Scientist: What surface does this minibinder cover on its target, a pyrin domain-containing protein from Characoidei?

The target sequence is: MTTICKVLIDILDDLTGKDFKRFKWYMTDGKLNDIKSIARSKLENTSVEETVDLMIDQYKQDAGEVAEKILKNMEQNNLAEQLKNKLSEGTK

The starting binder is: SNSALAKALGKLYSEAAGKKGLRVYYAYIVDEAEEVLEKKAGKGEKNLDKLIDKKTKKMEKKIRKRFKKKKERKSLLKLLKKTKKVMKKVAAAQ

Computed backbone of the complex, before any changes:
């Protein structure tokens, strides 16, 4: 069984540094309507591991859906699909 | 299929739960280990010990690269060593 932690780490590790910063930017206030924001100061300079930890704390069972929505907004549709598929496998 | 591995390591994960950031990578290590054991079941390979050694060596390199703080690095390498031992015990019982 694959946990949300492994899935998110693997997906976010595939982003370039610029894209990883943009991924985090989408979680800050005013960027996406449907999600609770995370303070920019908490996300600044966080590693992939630290970012995933914040996402699990903030979004709980919705962390995967939030990540998928962000990736789609970034036009990272291949990674969004990989994420969705891996989460599907983990819940079966 | 790999519930024995998860059960054996669950206590270590619980002890790390108060160490934010670090607990996420603990879970990552356990999940990578489960994936290796499931991969053998799907392929029927006799060489599971070699796959375990190869995967844990890759994970050690990642830990050393990603965690510059000595205490964090030592904690994760200790977990990895224990995980490797459990993986080999599970593999031998198959």
């Amino acid at each position: 069984m694959t946990t949300i932690c492994k899935v998110l780490i693997d997906i976010l590790d595939d982003l370039t540094g610029k894209d990883f910063k943009r991924f985090k930017w989408y979680m800050t206030d005013g960027k996406l309507n449907d999600i609770k924001s995370i303070a920019r100061s908490k996300l600044e300079n966080t590693s992939v591991e630290e970012t995933v930890d914040l996402m699990i704390d903030q979004y709980k069972q919705d962390a995967g859906e939030v990540a998928e929505k962000i990736l789609k907004n970034m036009e990272q549709n291949n990674l969004a699909e990989q994420l969705k598929n891996k989460l599907s496998e983990g819940t079966k | 299929s790999n519930s024995a591995l998860a059960k054996a390591l669950g206590k270590l994960y619980s002890e790390a739960a108060g160490k934010k950031g670090l607990r996420v990578y603990y879970a990552y290590i356990v999940d990578e280990a489960e994936e290796v054991l499931e991969k053998k079941a799907g392929k029927g390979e006799k060489n599971l010990d070699k796959l375990i050694d190869k995967k844990t060596k890759k994970m050690e390199k990642k830990i050393r690269k990603r965690f510059k703080k000595k205490k964090e690095r030592k904690s994760l390498l200790k977990l990895l060593k224990k995980t490797k031992k459990v993986m080999k015990k599970v593999a031998a019982a198959q």

Colleague: It covers two mostly helical stretches, where acidic side chains mix with hydrophobic ones and a lysine. All structures and outcomes here are computed rather than measured, with each swap's effect inferred from how a model rates the predicted interface.

Scientist: The first step changes the binder from Y to K at position 25 and F to L at position 67. What happens?

Colleague: Predicted binding is reduced, so the start remains the best design so far. The swaps lie in helix 2 and a loop, but neither design docks reliably enough for contacts to explain the difference.

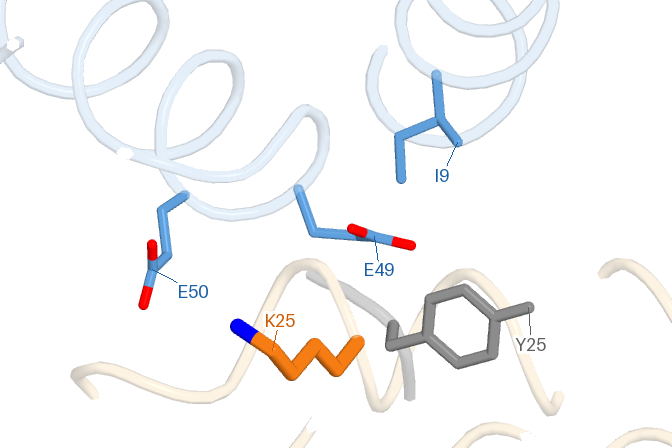
Y to K at position 25 is shown near target I9, E49 and E50, with the old side chain gray, the new one orange and target residues blue. In every panel, a dashed line is a polar contact in that particular model; the text goes by what most predictions agree on, which may be fewer bonds.

Scientist: What about G to Y at position 21 and D to T at position 31, both in helix 2?

Colleague: The pair is predicted to boost binding and is kept. The binder now has a definite placement: its Y21 rests against target E50 and D53, while its T31 touches target K6 and hydrogen-bonds to the backbone of target T2. Shedding a negative charge may also suit this acidic surface, though neither swap can be credited alone.

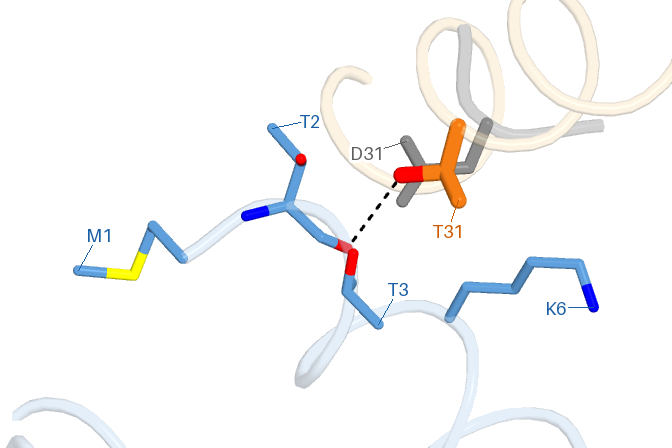
D to T at position 31 is shown with target M1, T2, T3 and K6.

Scientist: And E to L at position 32, on the same helix?

Colleague: That is predicted to be harmful, so the glutamate stays. Binder E32 forms a salt bridge with target K6, although it sits near the like charge of target D10. Leucine still touches the lysine but cannot pair with its charge, which may be the cost in this design.

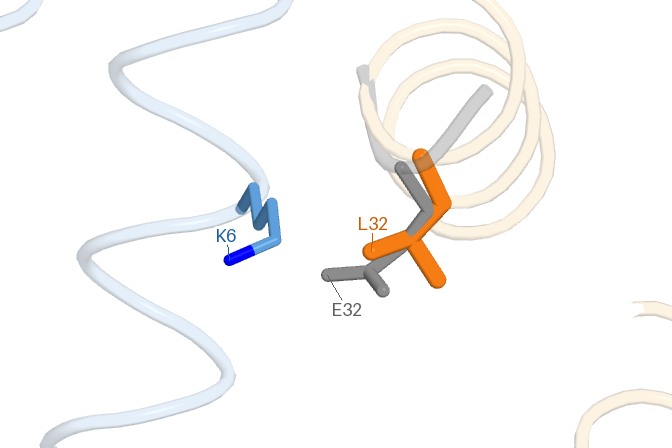
E to L at position 32 is shown beside target K6.

Scientist: How does R to I at position 23 fare?

Colleague: Predicted binding is sharply reduced, and the swap is dropped. From helix 2, binder R23 forms salt bridges with target D53 and D57. With isoleucine the model finds no reliable placement, probably because that acidic pair loses its positive partner.

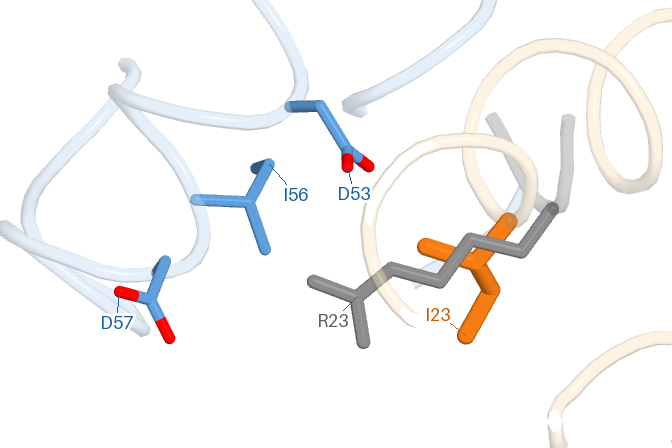
R to I at position 23 is shown with target D53, I56 and D57.

Scientist: What does L to F at position 79, in helix 4, do?

Colleague: It is predicted to be helpful and carries forward. Neither side chain touches the target consistently, so contacts don't explain the gain. The larger ring might improve the binder's own packing.

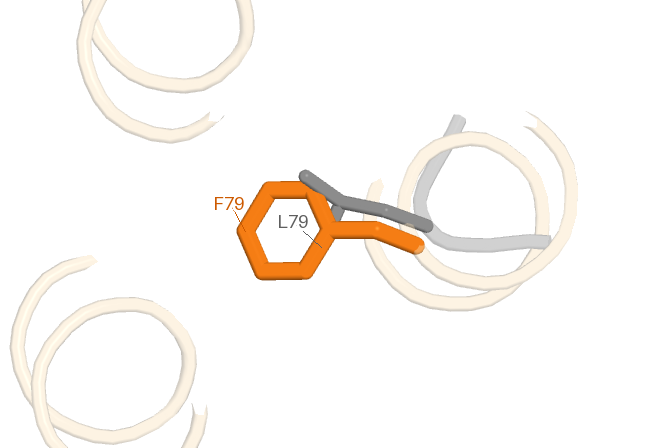
L to F at position 79 is shown, with no target residue close enough to draw.

Scientist: Suppose we combine Y to G at position 21, K to Y at position 62 and S to A at position 75.

Colleague: Together they are predicted to diminish binding greatly, and none is kept. Glycine removes the ring lying against target E50 and D53, and docking becomes uncertain. Binder K62 in helix 3 and S75 in helix 4 have no lasting target contacts to lose, but could matter indirectly.

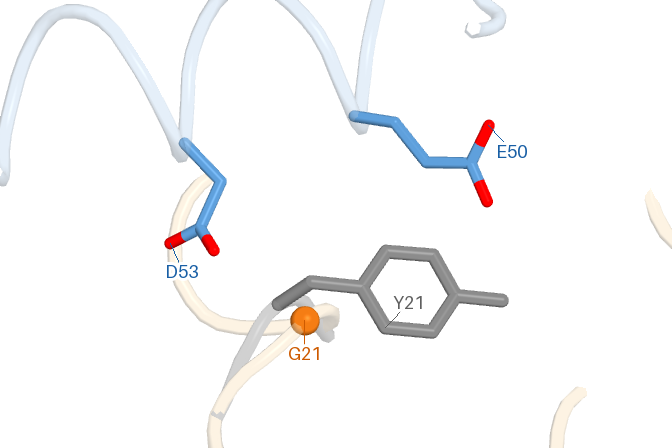
Y to G at position 21 is overlaid on the earlier pose, near target E50 and D53.

Scientist: And Y to G at position 21 and K to Y at position 62, this time with E to Y at position 32?

Colleague: Predicted binding is again greatly reduced, so the best design so far stands. The binder gives up both its Y21 contacts and its E32 salt bridge to target K6, and has no clear placement. The share of each swap is unknown.

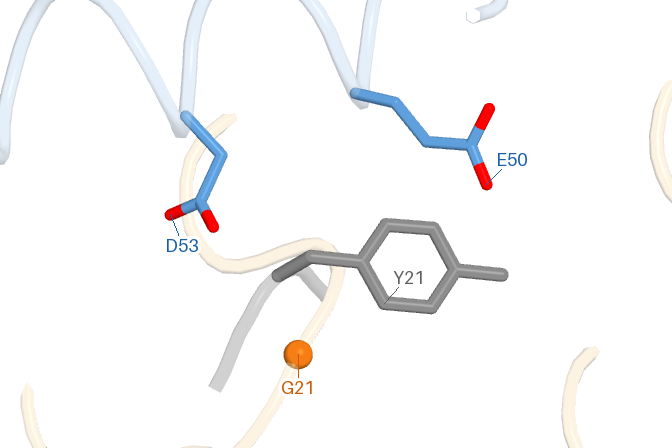
Y to G at position 21 is superimposed on the earlier pose beside target E50 and D53.

Scientist: What about Y to F at position 21 with A to L at position 27?

Colleague: This step is predicted to be very harmful and is discarded. Binder A27, in helix 2, nestles against target T2 and C5, where leucine may be too bulky. Phenylalanine also lacks the hydroxyl of binder Y21, and either change could account for the uncertain docking.

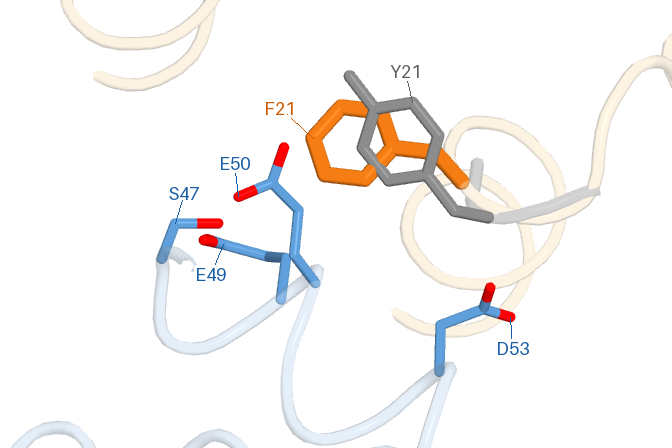
Y to F at position 21 is shown with target S47, E49, E50 and D53.

Scientist: Take Y to R at position 21, R to K at position 23 and R to H at position 66.

Colleague: Predicted binding is much reduced, with no dependable pose, so all three are dropped. Binder R66, in helix 3, forms salt bridges with target D13 and E49, which a shorter, mostly neutral histidine would struggle to keep. Lysine retains the charge of binder R23 but may not span target D53 and D57, and binder Y21 loses its ring too.

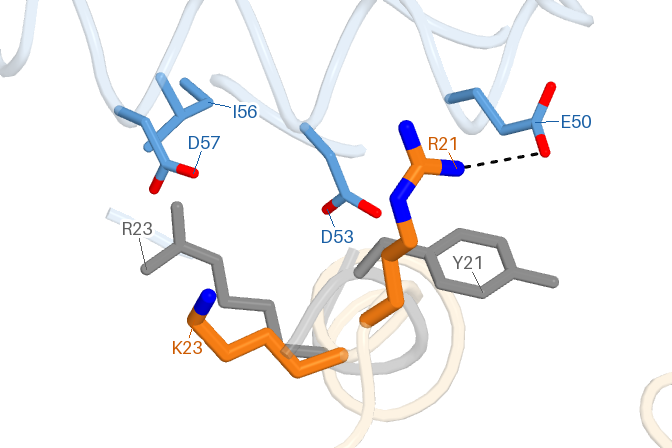
Y to R at position 21 and R to K at position 23 are shown with target E50, D53, I56 and D57.

Scientist: How about Y to F at position 21 with E to I at position 32?

Colleague: They are predicted to diminish binding severely and are set aside. Isoleucine cannot form the salt bridge to target K6, and the binder no longer settles into place. Phenylalanine is again accompanied by another swap, so its own effect stays unclear.

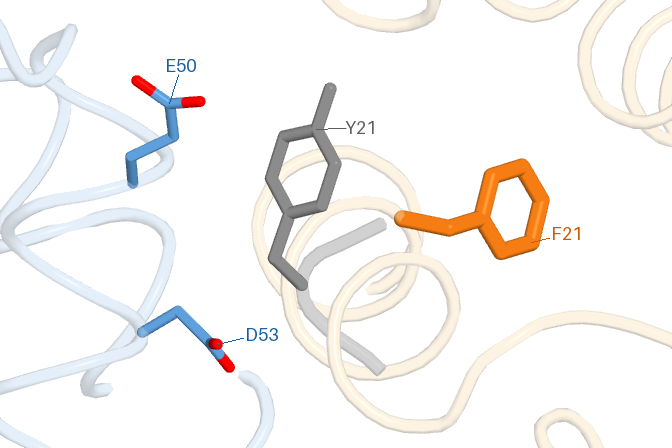
Y to F at position 21 is overlaid on the earlier pose, near target E50 and D53.

Scientist: What comes of R to H at position 23, Y to R at position 28 and E to Q at position 35?

Colleague: Predicted binding falls steeply, and none is retained. In helix 2, binder Y28 lies across target K6, I9 and D10, hydrogen-bonding to that aspartate, while binder E35 pairs with target K6. Disturbing these along with the salt bridges of binder R23 plausibly leaves too little to hold a pose.

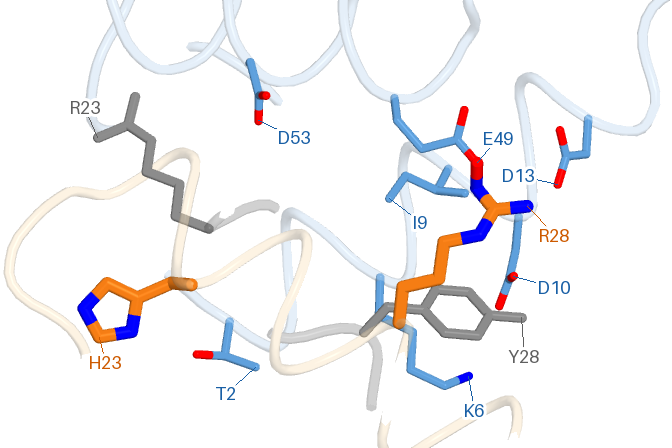
Y to R at position 28 and R to H at position 23 are shown with target residues including K6, I9, D10 and D53.

Scientist: And Y to G at position 21, E to Y at position 32 and M to L at position 59?

Colleague: Predicted binding is improved, making this the best design so far. Binder G21 only grazes target D53, binder Y32 leans on target K6 without the old salt bridge or the repulsion from target D10, and binder Y25 gains contact with target I9. So neither the ring at 21 nor the charge at 32 is indispensable. The same two swaps fare badly alongside K to Y at position 62, which suggests context matters. Position 59, in helix 3, has no regular target contact before or after, so the contacts leave that reversal unexplained.

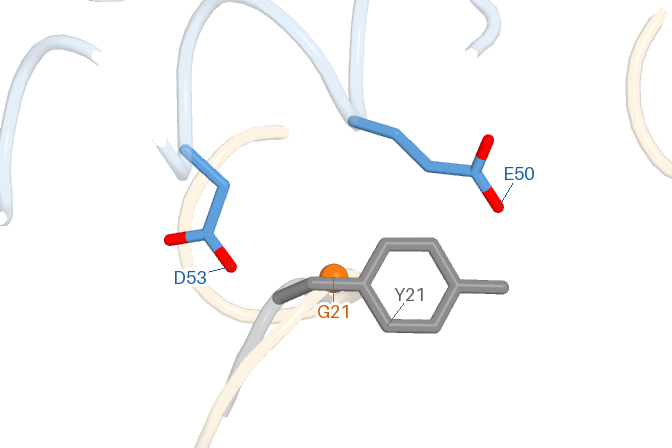
Y to G at position 21 is shown with target E50 and D53.

Scientist: From there, what about K to Y at position 62 and F to M at position 67?

Colleague: These are predicted to boost binding, and both stay. Binder position 62 trades a salt bridge with target D13 for a hydrogen bond to target E49, while loop position 67 lets go of that glutamate. Binder V24 and R66 now press against target E49, binder R23 reaches target I56, and binder Y25 leaves target I9. The gain may come from this broader resettling.

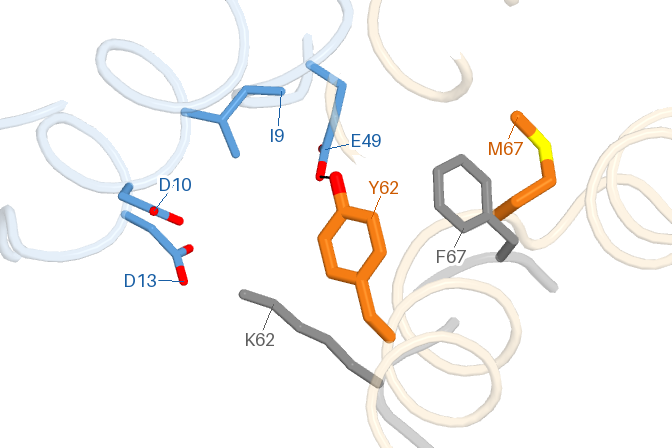
K to Y at position 62 and F to M at position 67 are shown with target I9, D10, D13 and E49.

Scientist: What follows from A to D at position 27 and Y to E at position 28?

Colleague: The pair is predicted to be very harmful and is rejected. One acid replaces the methyl group against target T2 and C5, and the other replaces the ring bonded to target D10. Buried charge and repulsion could both explain why docking becomes unreliable.

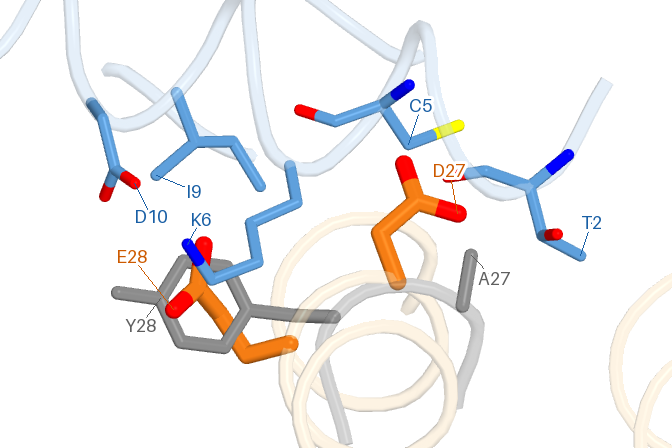
A to D at position 27 and Y to E at position 28 are overlaid on the earlier pose, with target T2, C5, K6, I9 and D10.

Scientist: And A to E at position 27 alone?

Colleague: Predicted binding is drastically reduced, so alanine stays. This single swap is enough to unsettle the pose, suggesting that the space by target T2 and C5 cannot take a larger, charged side chain.

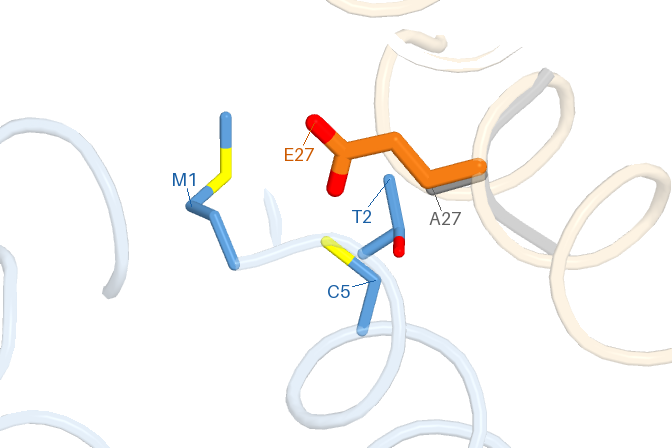
A to E at position 27 is overlaid on the earlier pose, near target M1, T2 and C5.

Scientist: How do Y to N at position 13 and E to N at position 35 fare?

Colleague: They are predicted to diminish binding strongly, and neither is kept. Binder Y13 reaches from helix 1 to target T2, and binder E35 forms a salt bridge with target K6. Short, neutral asparagine probably replaces neither contact, and no convincing pose remains.

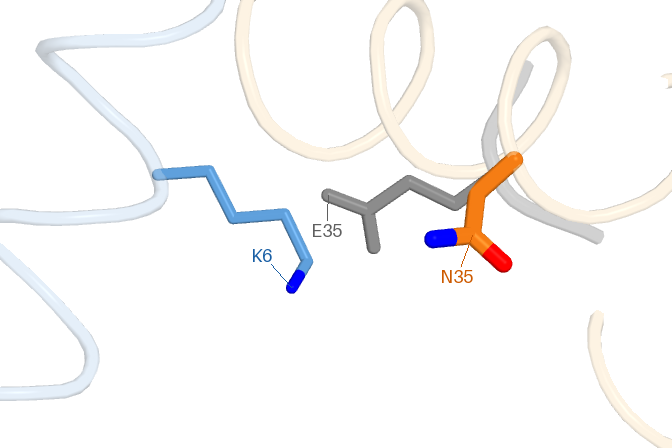
E to N at position 35 is overlaid on the earlier pose beside target K6.

Scientist: What about K to P at position 20 with R to H at position 23?

Colleague: That step is predicted to be highly harmful and is dropped. Binder K20 pairs with target D57, and binder R23 with target D53 and D57. Losing those charges could explain the ill-defined docking, and proline may also disturb helix 2.

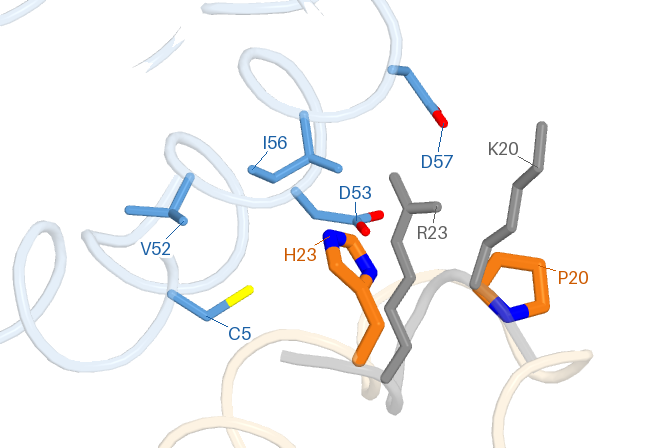
K to P at position 20 and R to H at position 23 are overlaid on the earlier pose, with target C5, V52, D53, I56 and D57.

Scientist: And K to Q at position 20, R to W at position 23 and Y to L at position 32?

Colleague: Predicted binding is greatly reduced, so the best design so far is unchanged. Neither glutamine nor tryptophan can form salt bridges with target D53 or D57, and leucine removes the ring against target K6. Placement becomes uncertain, as with every other replacement of binder R23, though these three effects can't be separated.

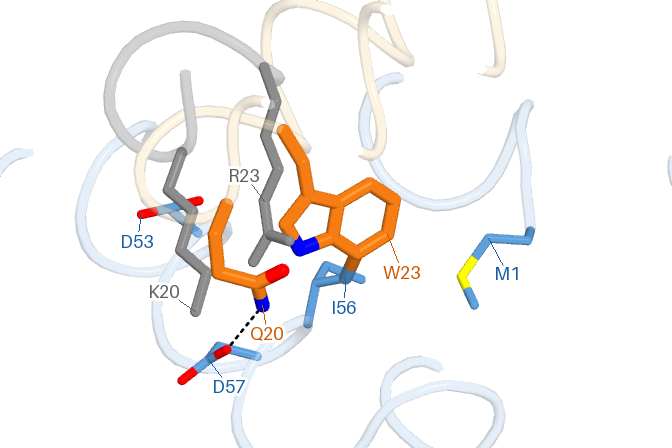
K to Q at position 20 and R to W at position 23 are shown with target M1, D53, I56 and D57.

Scientist: Which design is best overall?

Colleague: The one carrying T31, Y32, L59, Y62, M67 and F79, with position 21 back to glycine. Its predicted binding is far better than the start's, and its interface is modelled with confidence.

Its sequence is: SNSALAKALGKLYSEAAGKKGLRVYYAYIVTYAEEVLEKKAGKGEKNLDKLIDKKTKKLEKYIRKRMKKKKERKSLLKFLKKTKKVMKKVAAAQ

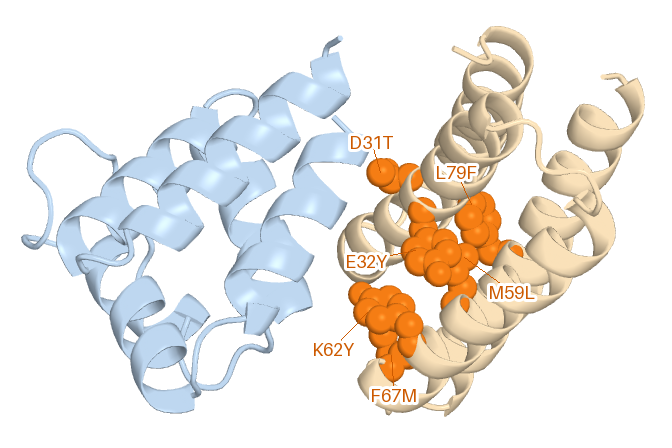
The whole final complex is shown with the target pale blue, the binder pale orange and side chains that differ from the start as orange spheres.

Scientist: So what does this target want from a binder?

Colleague: The predictions favor an interface carried by helix 2, with hydrophobic packing in the middle: binder V24 against target C5, I9 and V52, a small A27 against target T2 and C5, and an aromatic Y28 that covers target I9 and hydrogen-bonds to target D10. Binder Y13, V30 and T31 gather around target T2, with the threonine bonding to its backbone.

Around that, they favor complementary charges: binder K20 and especially R23 at the target's D53 and D57 patch, binder R66 between target D13 and E49, and binder E35 at target K6. Binder Y32 adds packing on that lysine, and binder Y62 a hydrogen bond to target E49.

The clearest things to avoid are losing the arginine at binder position 23 and putting a larger, acidic side chain at position 27, since single swaps isolate both. Most other preferences rest on combined swaps or modelled contacts, and may shift with the rest of the binder.